Side-chain changes in a nanobody designed against the ATP synthase epsilon chain

We started with a 123-residue nanobody, modelled against the ATP synthase epsilon chain of Sulfurimonas denitrificans. It lay across the target's strands and neighbouring loops, using its framework as well as its CDRs. Every structure and binding effect here was computed, and none was measured.

The target sequence: MSKLKLEILTPNGVIYNGEALSVTLPGEEGEFGVLAEHSSLITLLEAGVIDIEKEDKSVESVLINWGVVEVDEKKVIVLVEGAVAIRGDSESAVAKALNDAKELIESIKDNNPAIATVTARLESAAQNLL

The starting nanobody: EVQLVESGGGLVQAGGSLRLFCAASGFTSETRPMSWLRQAPGKRREWVALIISNGQIAYADSVKDRFTISRDNAKNTVSLQMNSLKPEDTAIYFCARRVEVGGGYYSPSGFYWGQGTQVTVSS

A model of the two together, with the target as the first chain:
């Protein structure tokens, strides 16, 4: 199965840099998926969760607040204002990541209809890591 | 050689307006997103406004309805109209552009930004 190169960047650092089998992105008109050899695309991203399927079939989740994605046949570059990856190898590391994600969610407008769904997804992802 | 030069900053009273300009040179046919960033003393950099190649625009919630980004492709410039300014808008403002330098991944190095222009909003 072909792999794509994925970067997720913020103004203050890199959140992800590596290969992926697929990535699911929160577009303005809904979630959409990208596989290797996708046609070129540049579009805006809304608050939501990026799901990254890695070669070992594991999924990494990254909360974002807003940004843009640039897609070409070989790579996907995501530029976001803020992002939090849910990952860790201990209860305290996962709890910290979840708290950082909740703080980022609070910076998103209160009337965003996806906030409750995103929060539930992040809490579920954190429980699965434990 | 790629250059980004910001101008138009200054001191303004709260409720006032400023217009920032970003002149870009050394970009030939690149249509990658252009954006405005700002950094207040002791705070991290944040994106303020972004415009992509198809004309779509995103703003930070804190500036939505007060700031307007626009692009003039003929002059290769981007501007930021800032209205209803507040003291919390005080910062150095940078325009930024994503560029790909051959053969590589970029993390923060994949952005060029200028030297910045100071905006100070007094109460």
């Amino acid at each position: 199965m072909s792999k794509l190169k994925l970067e997720i960047l913020t103004p203050n650092g890199v959140i992800y840099n590596g290969e992926a089998l697929s990535v699911t992105l929160p577009g303005e008109e809904g979630e959409f998926g990208v596989l290797a050899e996708h046609s070129s695309l540049i579009t805006l991203l809304e608050a939501g969760v990026i799901d990254i399927e890695k070669e070992d079939k594991s999924v990494e989740s990254v909360l974002i607040n807003w940004g843009v994605v640039e897609v070409d046949e070989k790579k996907v570059i995501v530029l976001v204002e803020g992002a939090v990856a849910i990952r860790g190898d201990s209860e305290s590391a996962v709890a910290k990541a979840l708290n950082d994600a909740k703080e980022l969610i609070e910076s998103i407008k209160d009337n965003n209809p996806a906030i409750a769904t995103v929060t539930a997804r992040l809490e579920s992802a954190a429980q699965n890591l434990l | 050689e790629v250059q980004l030069v910001e101008s138009g900053g200054g001191l303004v009273q709260a409720g006032g307006s400023l217009r920032l300009f970003c002149a870009a040179s050394g970009f030939t046919s690149e249509t990658r997103p252009m954006s405005w960033l700002r950094q207040a003393p002791g705070k991290r950099r944040e994106w303020v406004a972004l415009i992509i190649s198809n004309g779509q625009i995103a703003y930070a919630d804190s500036v939505k309805d007060r700031f307007t980004i626009s692009r003039d492709n003929a002059k290769n410039t981007v501007s930021l109209q800032m209205n209803s300014l507040k003291p919390e808008d005080t910062a150095i403002y940078f325009c930024a552009r994503r560029v790909e330098v051959g053969g590589g991944y970029y993390s923060p190095s994949g952005f060029y930004w200028g030297q910045g222009t100071q905006v100070t909003v007094s109460s």

Numbering runs sequentially along each chain, with no antibody scheme. The binder's framework W47 rested against target P11, W66, L79, V80 and E81, while binder R45 hydrogen-bonded to target P11 and N12. CDR2 covered a largely hydrophobic patch around target I42, L44, W66 and V68, and CDR3 reached target E7, L9, K75, I77 and L79. Each candidate carried changes to the binder and was compared with the running best, initially this design.

We began with R32->L in CDR1, where the arginine grazed target E70. The mutant's predicted binding was probably diminished. It had no dependable pose, so we could only suspect that a positive charge near that glutamate helped.

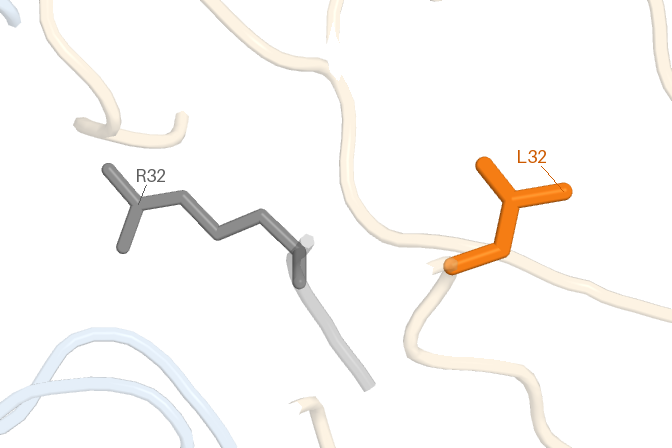
R32->L, with the old binder overlaid on the new pose, the old side chain gray and the new orange; target residues, blue elsewhere, are too distant to appear. Dashes in these pictures mark polar contacts in a single prediction; the discussion ignores those that don't recur across predictions.

Next came I52->N in CDR2, where the isoleucine lay against target I42, T43 and V68. This variant was predicted to bind far worse. Its placement was uncertain, but a polar amide would plausibly be a poor partner for that greasy patch.

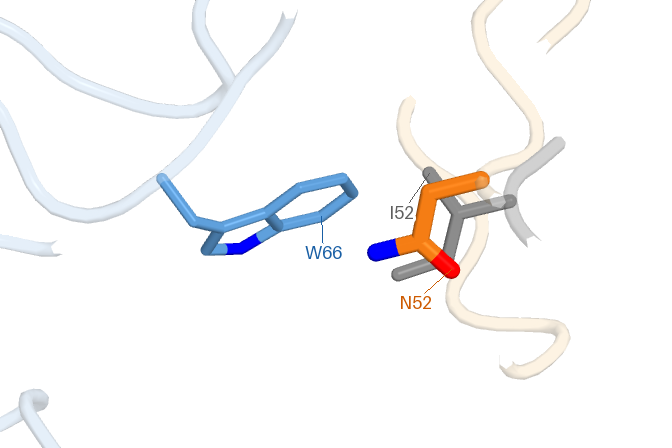
I52->N near target W66, with the old binder overlaid on the new pose.

I52->L replaced the same isoleucine, on target I42, T43 and V68, with its isomer. This change impaired modelled binding and left the pose unsettled. Since leucine is also hydrophobic, the site seemed to care about shape, perhaps favoring a branch close to the backbone.

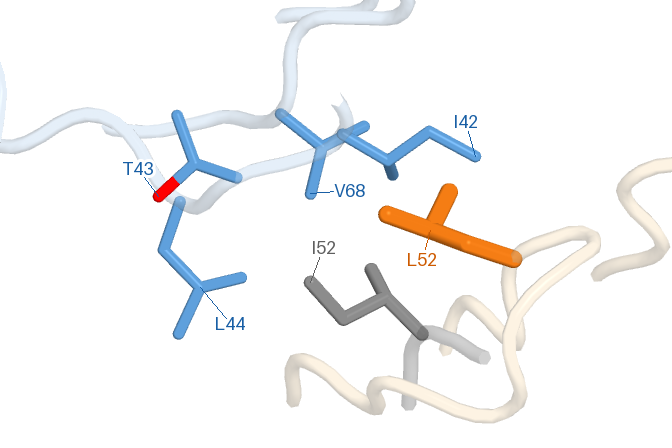
I52->L with target I42, T43, L44 and V68.

In S53->F + Y106->N + S107->V, the old S53 brushed target I42, Y106 brushed target E7, and S107 had no regular partner. The complex was expected to remain about as strong, and the set was not kept. The pose shifted and none of the new side chains made lasting contact, suggesting that they lay at the margins.

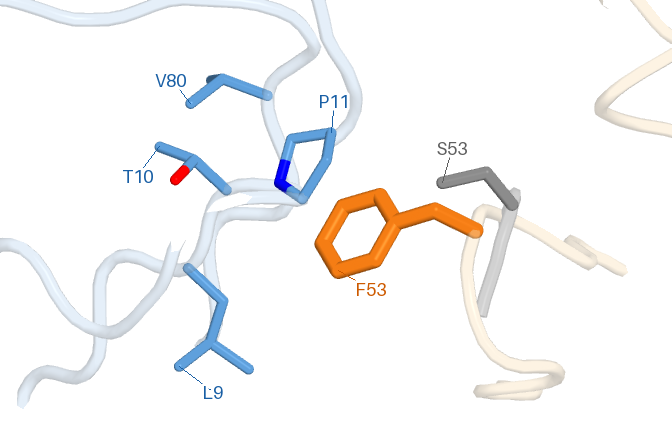
S53->F with target L9, T10, P11 and V80, the old binder overlaid on the new pose.

Y105->L removed a CDR3 ring that leaned on target K5. The binder was predicted to engage the target much as before. Leucine found no steady partner, while binder P33 reached target I42 and binder R98 moved its salt bridge from target E7 to E70, possibly compensating.

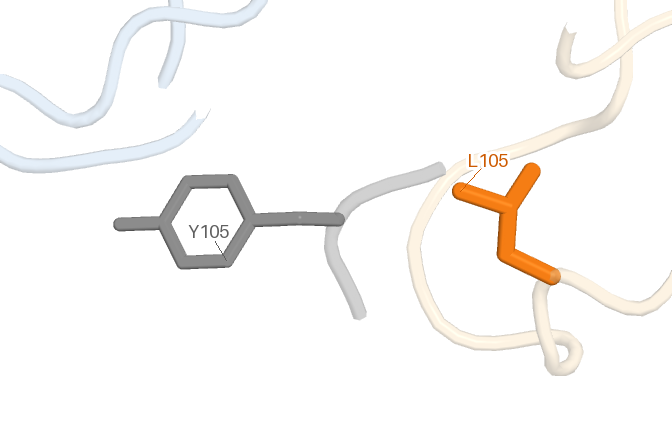
Y105->L, with the binders overlaid and no target residue in drawing range.

Y105->S put a small polar group in place of that same ring on target K5. Computed affinity stayed about level. Serine made no lasting contact and binder R98 again lost its bridge to target E7, though binder G103 and S109 picked up target K75 and P11, respectively. The ring's contact with K5 appeared dispensable, but neither replacement was kept.

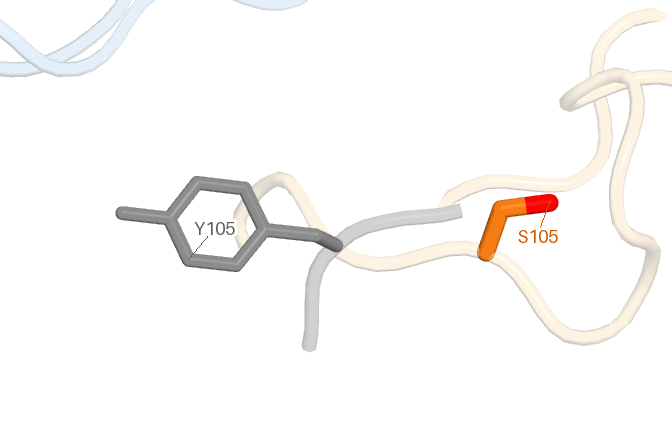
Y105->S, with the binders overlaid and no target residue near enough to show.

Then came Y106->K, at the tyrosine that skimmed target E7. Predicted binding was diminished in this mutant. You might have expected lysine to pair with the glutamate, but no reliable pose emerged, and the slight original contact did not explain the loss.

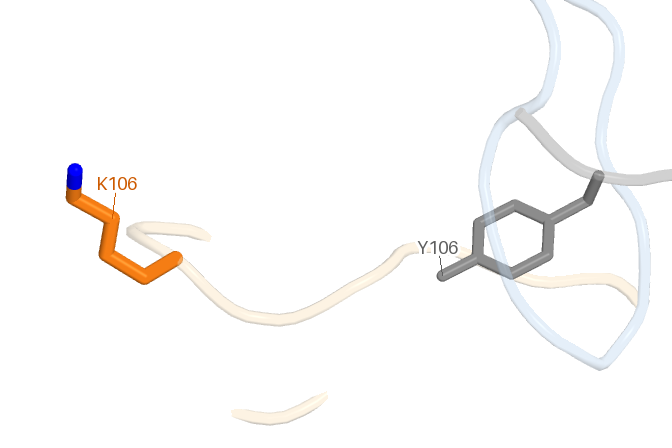
Y106->K, with the binders overlaid and no target residue close by.

R98->M replaced a CDR3 arginine that formed a salt bridge with target E7 and lay along target I77 and L79. The variant bound worse in the model, with no trustworthy pose. Since that bridge had been lost harmlessly before, a poorer fit over the hydrophobic pair may have mattered more.

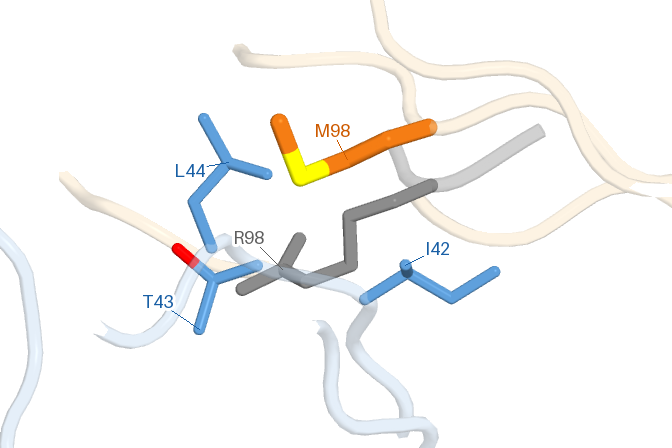
R98->M with target I42, T43 and L44, the old binder overlaid on the new pose.

S107->M enlarged a CDR3 serine that had no consistent target contact. It severely impaired predicted binding. The binder could not be placed with confidence, and the contacts offered no explanation.

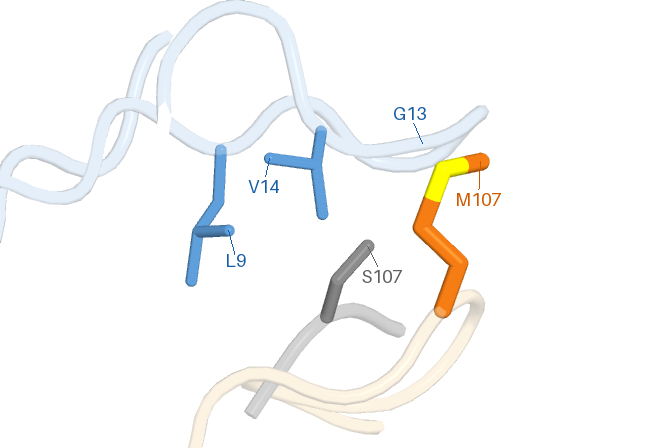
S107->M with target L9, G13 and V14.

Back in CDR2, L50->I altered a leucine resting on target V68. This was expected to strengthen the complex, and it became the running best. Isoleucine touched the same valine, so the gain presumably came from a better-fitting shape.

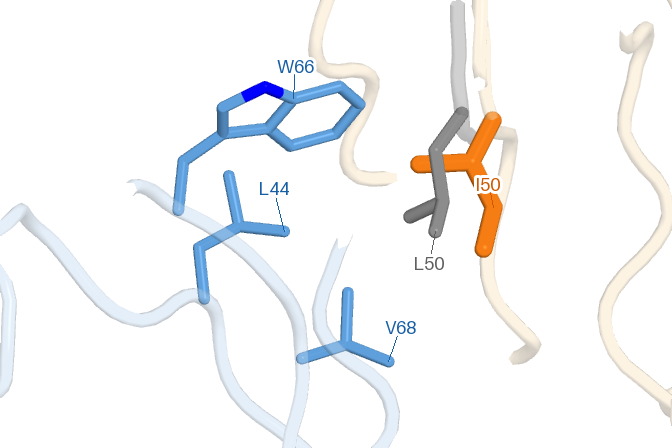
L50->I with target L44, W66 and V68.

On that background, G104->I gave a side chain to a CDR3 glycine with no steady partner. The modelled binder engaged about as readily as before, so glycine stayed. In a shifted pose, isoleucine reached target L9 and V14, binder D61 gained a salt bridge to target K109, and binder E100 lost its bridge to target K75. Gains and losses may have cancelled.

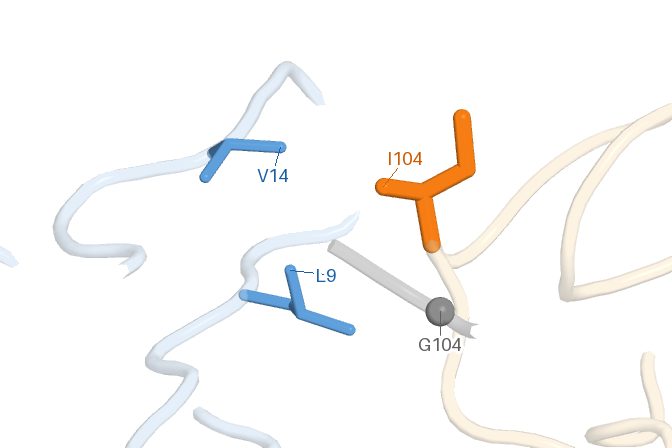
G104->I with target L9 and V14, the old binder overlaid on the new pose.

Q56->D changed a CDR2 glutamine lying against target L44. Predicted affinity improved, and D56 joined I50 in the running best. Aspartate kept the L44 contact but sat near target E28, where like charges should repel. The shorter side chain might have fitted better, though the contacts did not account for the gain.

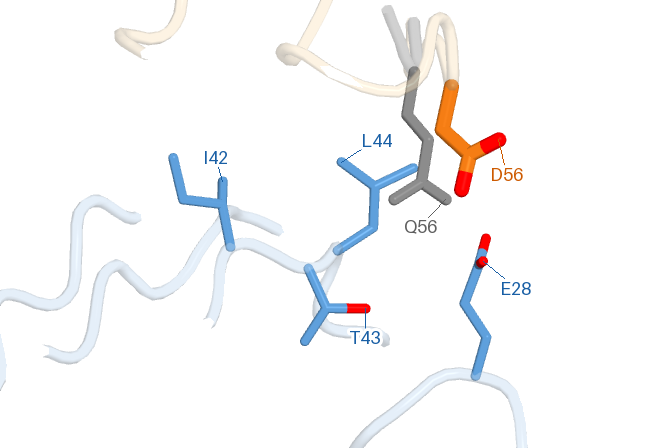
Q56->D with target E28, I42, T43 and L44.

That brought us to P33->V + R98->F + V101->H. By now binder P33 touched target V68 and E70, binder R98 lay on target L79 and bridged to E70, and binder V101 had no regular partner. The mutant's predicted binding was enhanced, and all three changes were carried forward. Valine kept target V68, phenylalanine covered target I77 and L79, and histidine made no steady contact. Binder W47 also exchanged its contact with target L79 for a hydrogen bond to the backbone of target V80. A broad, rigid ring may have suited the hydrophobic strand better than methionine had, but no single change could take the credit.

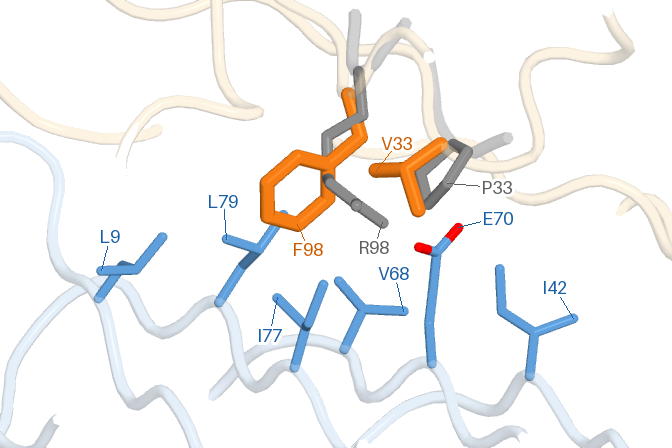
R98->F and P33->V with target L9, I42, V68, E70, I77 and L79.

P108->L replaced a CDR3 proline seated on target V14. The variant was computed to bind much the same, and proline stayed. Leucine only skimmed target K5, E7, N17 and I77. Binder H101 gained a hydrogen bond to target D72 while binder R45 lost its bond to target P11, perhaps an even trade.

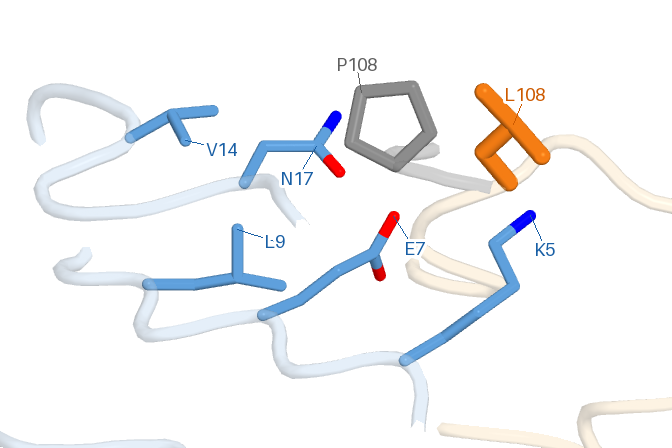
P108->L with target K5, E7, L9, V14 and N17.

In I57->V + Y105->Q + P108->Y, the old I57 grazed target L44 and P108 sat on target V14. Binder Y105 had by then settled against target K75 and I77, with a hydrogen bond to E70. The combination greatly impaired predicted binding and gave no dependable pose. Disrupting those CDR3 contacts was a plausible cause, though the changes could not be separated.

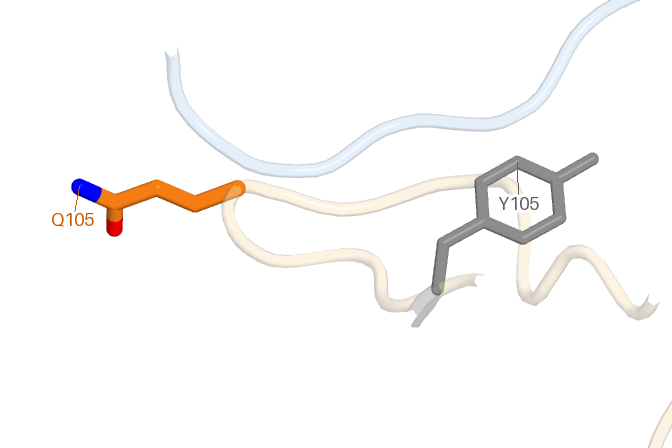
Y105->Q, with the binders overlaid and no target residue within drawing distance.

R32->L + V33->W + S107->G replaced an arginine now salt-bridged to target E70, a valine on target V68, and a serine now hydrogen-bonded to target E7. The set was expected to weaken the complex. Leucine scarcely reached E70, tryptophan spread over target I42, V68, E70 and L79, and glycine bonded to E7 through its backbone. Meanwhile binder I50 lost target W66, binder I52 lost target V68, and binder W47 lost its bond to target V80. Crowding by tryptophan, the missing salt bridge or a looser loop could each have contributed.

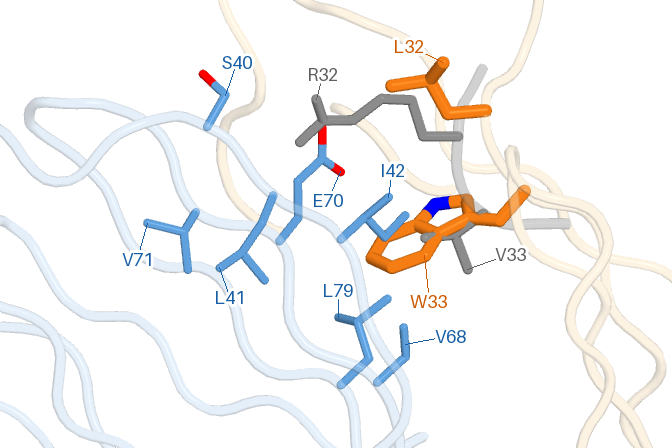
V33->W and R32->L with target residues including I42, V68, E70 and L79.

S107->R replaced that same serine, bonded to target E7, on its own. The binder was predicted to engage about as before, so serine stayed. Arginine found no lasting partner, but binder A60, D61 and E100 made new contacts with target W66, K109 and I77, respectively, possibly offsetting the lost bond.

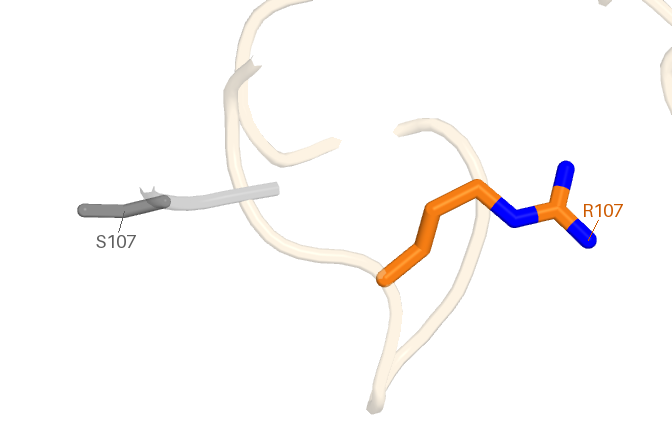
S107->R, with the binders overlaid and no target residue near enough to draw.

The overall best design therefore carried P33->V + L50->I + Q56->D + R98->F + V101->H. It was predicted to bind far better than the start, with moderate confidence in the modelled interface.

Its sequence: EVQLVESGGGLVQAGGSLRLFCAASGFTSETRVMSWLRQAPGKRREWVAIIISNGDIAYADSVKDRFTISRDNAKNTVSLQMNSLKPEDTAIYFCARFVEHGGGYYSPSGFYWGQGTQVTVSS

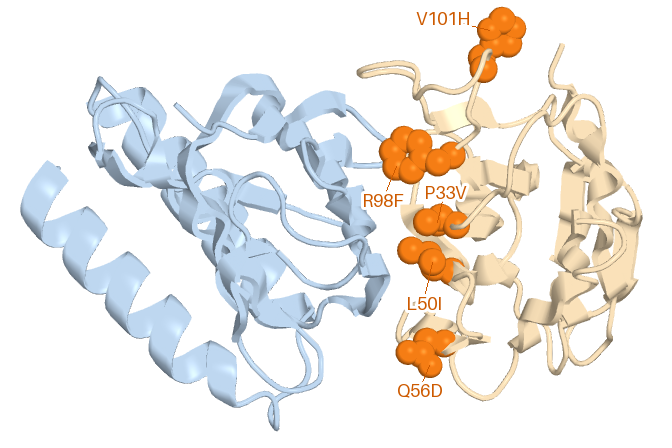
The final complex, with the target pale blue, the binder pale orange and the changed side chains as orange spheres.

So what did this target want? The predictions favored well-fitted hydrophobic side chains over its strands. Isoleucine was preferred to leucine at binder positions 50 and 52, facing the patch around target I42, L44, W66 and V68. Binder V33 on target V68 and binder F98 on target I77 and L79 were favored as a set with H101, and aspartate was favored at binder position 56 despite a nearby acid. Framework R45 and W47 held the region around target P11, although neither was varied. At the rim, the positive R32 and aromatic Y105 of the binder met target E70, and binder P108 sat on target V14.

The predictions argued against asparagine at binder position 52, methionine at 98 or 107, lysine at 106, and probably leucine at 32. They also disfavored the combinations that put tryptophan at 33 or replaced Y105 and P108 together. Extra contacts alone did not reliably help, whereas moving a single methyl group within the hydrophobic patch could shift predicted binding either way.